Q: Which surface does this minibinder cover on its target, a DNA-binding MarR family transcriptional regulator?

Target: MAPNVSTTENGMHAAVDQLSIDLIVASSKLVRASARLSETQVPPAVWRALAILDEYGEMRVGDFAVRDRCSQPTATAMFKRLEGHGLVERVTDPEDRRAVRIRLSEKGVRRLGELRDGVANALRDRMESLDGRERQSLRDGVAVVERLLSDVDE

Starting binder: GLAALRRAYRAIRAAMRRTRAEHRREHGDESVLRDLADMESSLVAEYRAIMRFLGGDDDDDLIAYPISALLHSLRFFYFIYSLMVSR

The two are predicted to dock like this:
């Protein structure tokens, strides 16, 4: 007896839907565990701000506000606080003086690297407890997730 | 200011606690209850990190950012919870 196309399609949708749910839940657990194990002392919003500046380079405060989906007064206040921590610095464009550009300072670059290293170090023993097949499965999964999401933020 | 941030934090944490208590009364999965507790612990850690980063700075424009972040954490909490119970 050949499977009904509708039955086969429903079974495929259910399996795909469950995988999507499981991936999101597992990802949430991974992020929380990683933060706890690394003992990071940096709020996620600060992490995101530093990462945006690292990825896109120097930018005007207004451009950052758009990328981070916050108001420009809020973005300005955040960068004033980050500047007070020595993590970002202001750069004036001599050819366009209508706005001040912001970028990671040398300390900001180092701090972002330290935060990323802290996550990796926190997971090292657990990752090394996996066999080669398990680590390869994770590597393949990461590549698939990157492919699935390649056009979401573009 | 900081008083608004503290009020938001307390309200959000209370909402998470109520959700967990409600799930427990309805014979919820112990795995679900553990995850809800973990998410509350993550909120506590996030709040502590925010307070250290602010260093007592009471600028209303600055405070809006962490309040928004905590509200997003609550929305994410409900999103994850709905996924866990919908299975």
């Amino acid at each position: 007896m050949a499977p009904n196309v509708s039955t086969t399609e429903n079974g495929m949708h259910a399996a795909v839907d469950q995988l999507s749910i499981d991936l999101i839940v597992a990802s949430s657990k991974l992020v929380r565990a990683s933060a706890r194990l690394s003992e990071t002392q940096v709020p996620p919003a600060v992490w995101r701000a530093l990462a945006i500046l690292d990825e896109y380079g120097e930018m005007r405060v207004g451009d950052f506000a758009v990328r981070d989906r916050c108001s420009q007064p809020t973005a300005t206040a955040m960068f004033k606080r980050l500047e007070g921590h020595g993590l970002v610095e202001r750069v004036t464009d001599p050819e366009d003086r209508r706005a001040v550009r912001i970028r990671l300072s040398e300390k900001g670059v180092r701090r972002l690297g330290e935060l990323r290293d802290g996550v990796a170090n926190a997971l090292r023993d657990r990752m090394e407890s996996l066999d080669g097949r398990e680590r390869q499965s994770l590597r393949d999964g990461v590549a698939v997730v990157e492919r699935l999401l390649s056009d979401v933020d573009e | 200011g900081l008083a608004a941030l503290r009020r938001a934090y307390r309200a959000i944490r209370a909402a998470m606690r109520r959700t967990r208590a409600e799930h427990r009364r309805e014979h919820g999965d112990e795995s679900v209850l553990r995850d809800l507790a973990d998410m509350e612990s993550s909120l506590v850690a996030e709040y502590r990190a925010i307070m250290r980063f602010l260093g007592g700075d009471d600028d209303d424009d600055l405070i809006a950012y962490p309040i928004s972040a905590l509200l997003h954490s609550l929305r994410f909490f409900y999103f994850i919870y709905s996924l866990m119970v919908s299975r």

A: It covers a mostly helical surface that mixes hydrophobic patches with charged side chains, many of them basic. All structures and binding effects discussed here are computed, not measured.

Q: Does Phe53Gln + Phe76Leu improve binding, or is it a liability?

A: It's a severe predicted liability. In the starting binder, Phe53 in helix 2 nestles among the target's Pro43, Val46, Met78, Arg81, Leu82 and His85, while Phe76 in helix 3 meets target Ser28. The variant cannot be placed reliably. Putting a polar amide in that largely hydrophobic pocket is a plausible cause, but both rings go together.

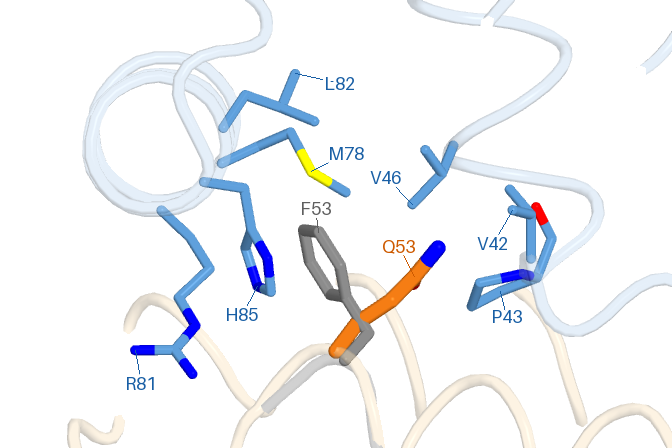
Phe53Gln, overlaid on the earlier pose near target Pro43, Met78 and His85, with the old side chain gray, the new orange and target residues blue. Here and below, any dashes link polar atoms that lie close in one sampled model; a bond that most other predictions lack is treated as absent in the text.

Q: What is the impact of Ser42Asp + Arg75Asp on binding strength?

A: Predicted strength increases, making this the incumbent, the design that further edits build on. In helix 2, Asp42 keeps serine's contact with target Arg32 and adds salt bridges to Arg32 and Arg36, while binder Asp35 loses its bridge to Arg32. Position 75 has no stable target contact either way. Added negative charge may suit this basic patch, though neither edit is isolated.

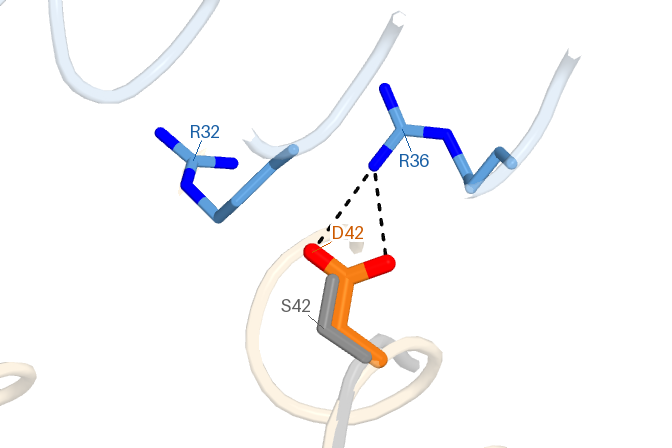
Ser42Asp beside target Arg32 and Arg36.

Q: Would Asp35Glu be a step backward?

A: No, the prediction is more like standing still, so Asp35 stays. This helix 2 residue trades a salt bridge with target Lys29 for one with Arg32 while still touching Lys29, apparently an even exchange.

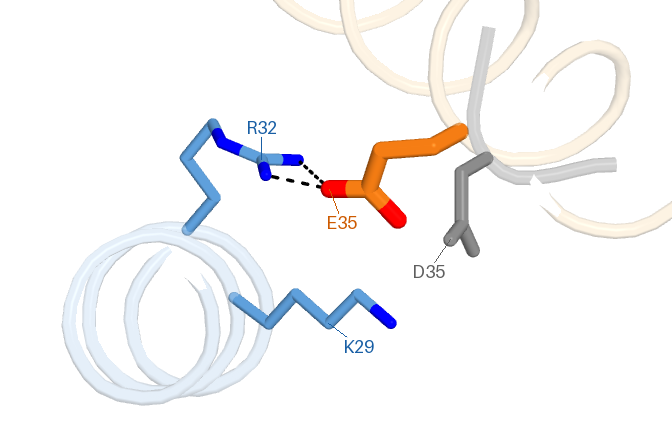
Asp35Glu beside target Lys29 and Arg32.

Q: Is Glu46Asp + Phe53Asn likely to harm binding?

A: Yes, the predicted harm is large. Either acid at 46 in helix 2 touches target Pro44. Asn53 keeps a backbone hydrogen bond to target Arg81 but loses all the ring's packing, and binder Leu54 and Asp61 shed contacts too. The vacated pocket is the likelier cause.

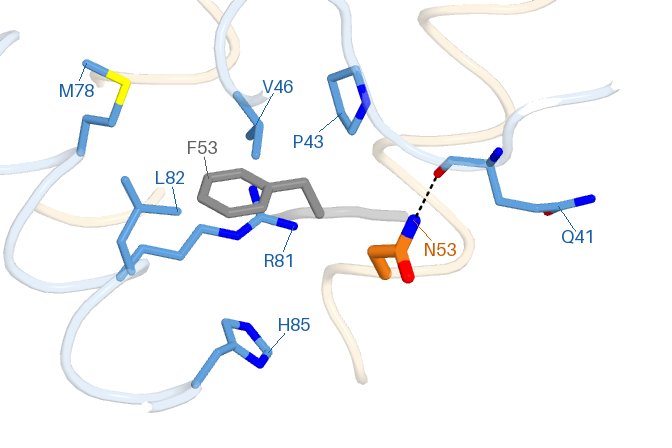
Phe53Asn among target Pro43, Val46, Met78 and Arg81.

Q: Does Asp57Asn help, or is it a liability?

A: It's a predicted liability. Both versions of this loop residue only graze target Arg81, and binder Phe79 loses contact with target Ile24. Removing a negative charge near arginine may matter, but the local contacts don't explain the drop.

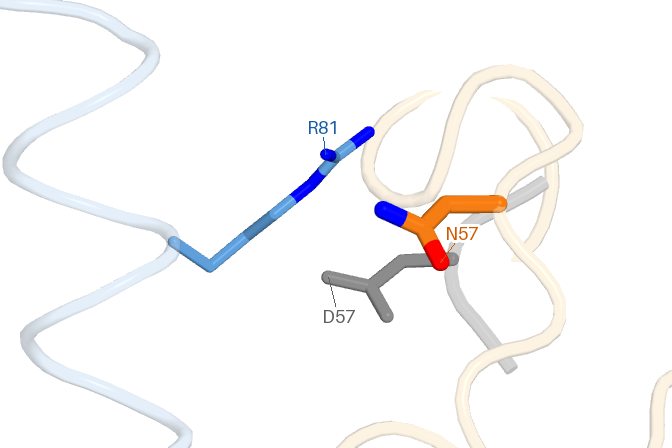
Asp57Asn near target Arg81.

Q: How does Ala49Asn + Ile80Leu affect binding strength?

A: Computed strength decreases. In helix 2, Asn49 extends alanine's contact with target Pro43 to Gln41 and Val42. In helix 3, Leu80 still meets target Ser28, but binder Met84 leaves target Val25. Either edit could disturb the fit, despite the added contacts.

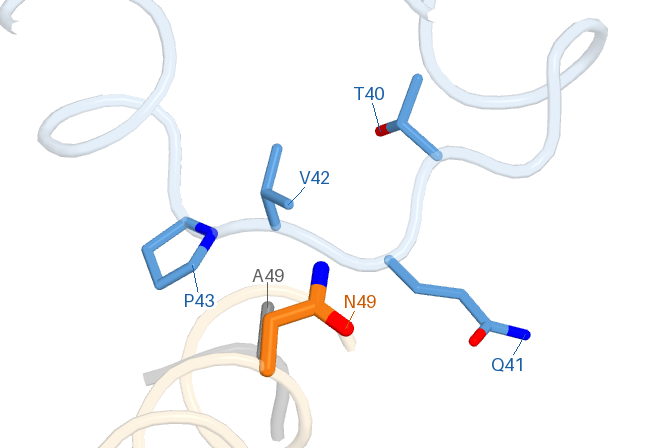
Ala49Asn beside target Gln41, Val42 and Pro43.

Q: Would Asp42Glu + Tyr65Phe be a step backward?

A: Yes, predicted binding worsens sharply. Glu42 preserves both salt bridges. Tyr65 in helix 3 hydrogen-bonds to target Arg48 and Asp68 and lies against Ala45, Asp68, Cys70, Thr74 and Met78, whereas Phe65 retains only Met78. Binder Phe53 and Leu62 also lose contact with Met78. This suggests the hydroxyl anchors the region, though the paired edit leaves doubt.

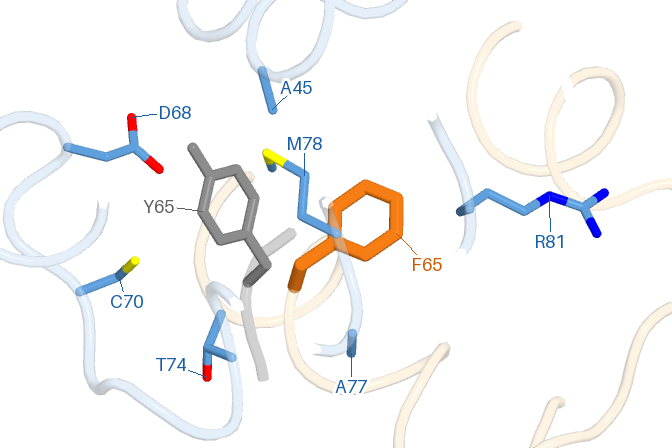
Tyr65Phe among target Ala45, Asp68, Thr74 and Met78.

Q: Is Ala64Arg + Phe76Tyr likely to be harmful?

A: No, it's predicted to be neutral, and the incumbent stands. Both sit in helix 3. Position 64 only brushes target Thr74 either way, and Tyr76 replaces packing against target Ser28 with a hydrogen bond, perhaps of similar worth.

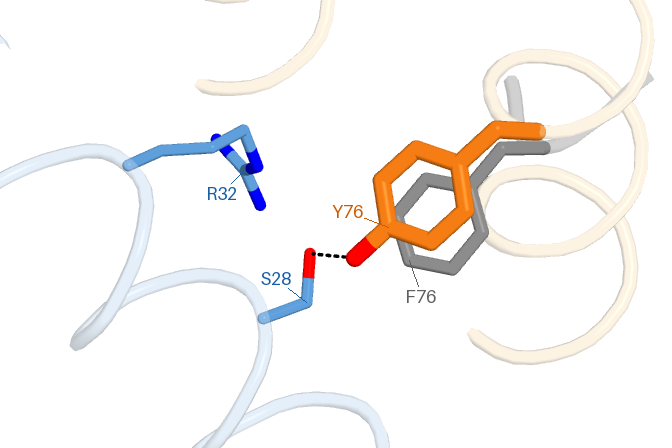
Phe76Tyr near target Ser28 and Arg32.

Q: Does Pro66Met improve binding, or is it a liability?

A: It improves predicted binding and joins the incumbent. Proline has no lasting target contact, and methionine only skims target Met78. Binder Ala49 gains contact with target Val42, and binder Asp57 with target Arg81, while Asp61 loses a backbone hydrogen bond to target Thr74. Since proline disrupts helical hydrogen bonding, the benefit may come from a better-formed helix 3.

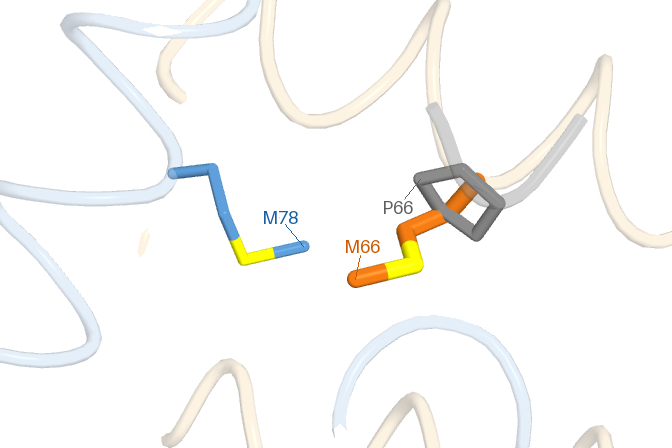
Pro66Met near target Met78.

Q: What does His27Tyr do to binding strength?

A: Modelled strength is essentially unaffected, so His27 stays. Neither residue engages the target from this loop, although binder Asp42 regains a salt bridge to target Arg32 that the incumbent now lacks.

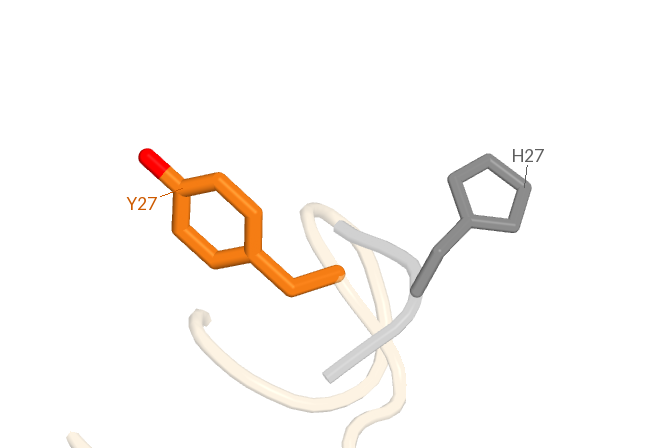
His27Tyr, with no target residue close enough to draw.

Q: Would Asp42Ser be a step backward?

A: No, predicted binding holds about level, and Asp42 remains. Serine gives up the salt bridge to target Arg36 and just grazes Arg32. That bridge appears dispensable here, which cautions against crediting Asp42 alone for the earlier gain.

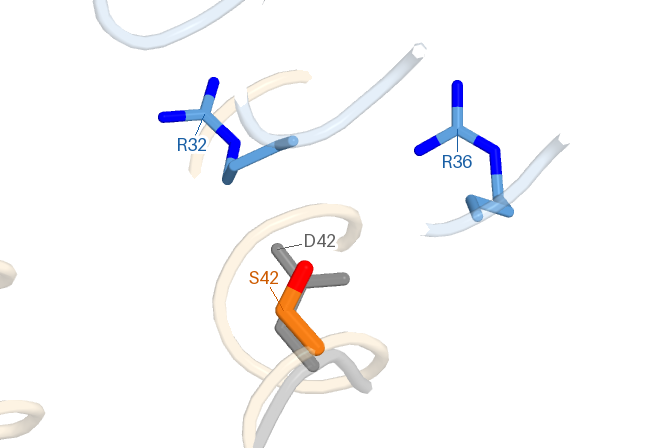
Asp42Ser beside target Arg32 and Arg36.

Q: Is Tyr65Arg + Phe79Tyr likely to hurt?

A: No, it's computed to be neutral, and isn't kept. Arg65 turns tyrosine's hydrogen bond with target Asp68 into a salt bridge and still touches Thr74, but loses other packing and approaches the like-charged Arg48. In helix 3, Tyr79 meets target Ile24 more fully than phenylalanine does, and Met66 settles against target Ala45 and Met78. Gains may offset losses.

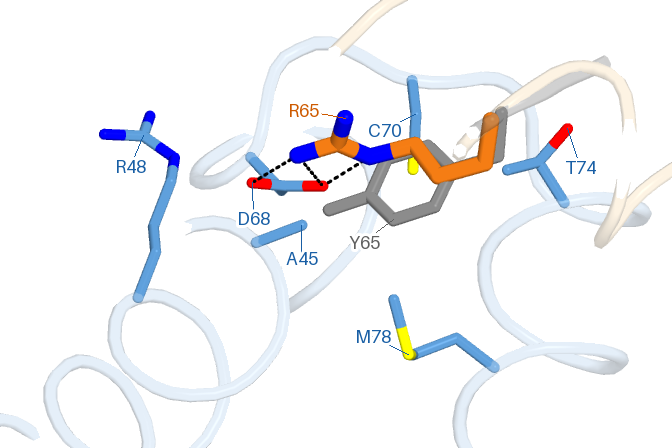
Tyr65Arg among target Arg48, Asp68 and Thr74.

Q: Is Arg52Gln + Asp59Met an improvement or a liability?

A: Neither; the prediction is neutral, leaving the incumbent in place. Position 52 in helix 2 swaps a faint contact with target Gln41 for one with His85. In the loop, Met59 rests against target Ala77 and Arg81, where aspartate hardly reaches Ala77. The extra packing brings no evident net benefit.

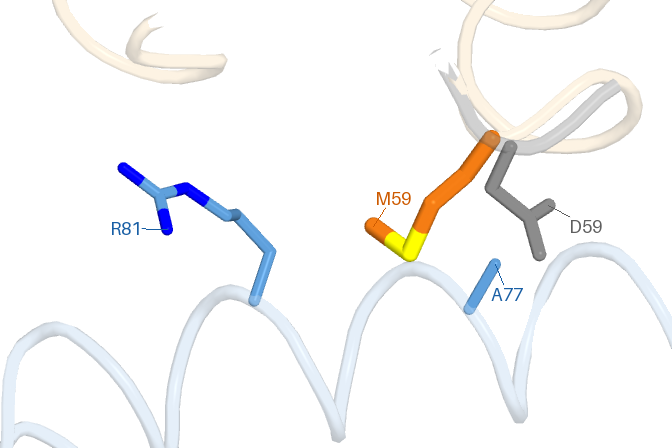
Asp59Met beside target Ala77 and Arg81.

Q: What is the impact of Leu54Thr?

A: Expected binding strength is about the same, so Leu54 stays. This helix 2 position hydrogen-bonds to target Arg81 through its backbone, which threonine also does, probably explaining the tolerance.

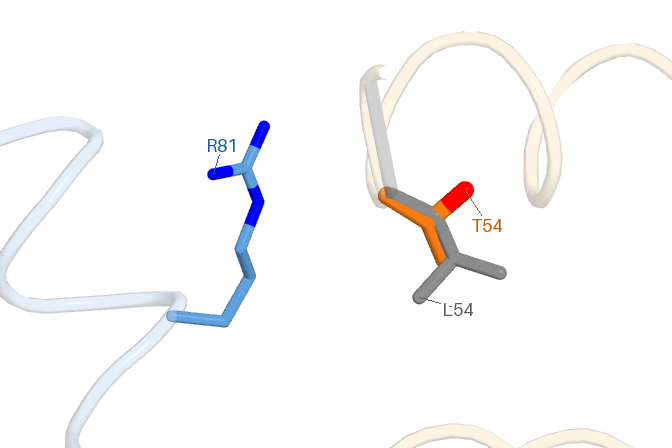
Leu54Thr beside target Arg81.

Q: Would Ala49Ser set the binder back?

A: No, it stands still in the predictions and isn't adopted. Serine fits against target Val42 and Pro43 as alanine does, presumably because it is nearly as small.

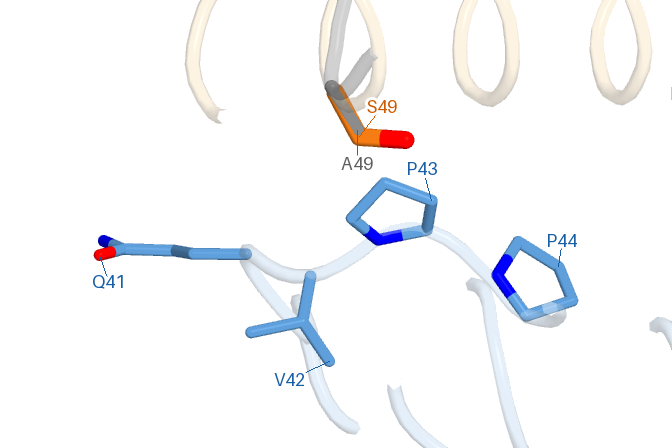
Ala49Ser beside target Val42 and Pro43.

Q: Which design is best overall?

A: The one carrying Ser42Asp + Pro66Met + Arg75Asp, which is predicted to bind better than the start and has a confidently modelled interface.

Final binder: GLAALRRAYRAIRAAMRRTRAEHRREHGDESVLRDLADMESDLVAEYRAIMRFLGGDDDDDLIAYMISALLHSLDFFYFIYSLMVSR

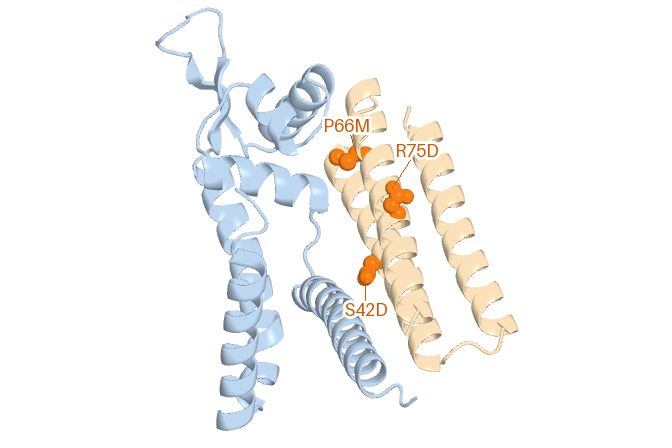
The final complex, target pale blue and binder pale orange, with side chains changed from the start as orange spheres.

Q: What does this target want from a binder?

A: The predictions favor an aromatic ring at binder position 53, filling the pocket around target Pro43, Val46, Met78 and Leu82, with binder Leu62 packed nearby. At 65 they favor a side chain that can bond to target Asp68: tyrosine, or arginine when accompanied by Phe79Tyr. Binder Phe76, Ile80, Leu83 and Met84 provide hydrophobic cover for the target helix from Ile21 to Ser28.

They also favor methionine over proline at 66, a small residue at 49, and aspartate at 57. Aspartates at 42 and 75 help as a pair, though serine serves at 42 once Met66 is present. They argue against polar amides at 53, phenylalanine at 65 and Ala49Asn + Ile80Leu, with the caution that each of those warnings comes from paired edits.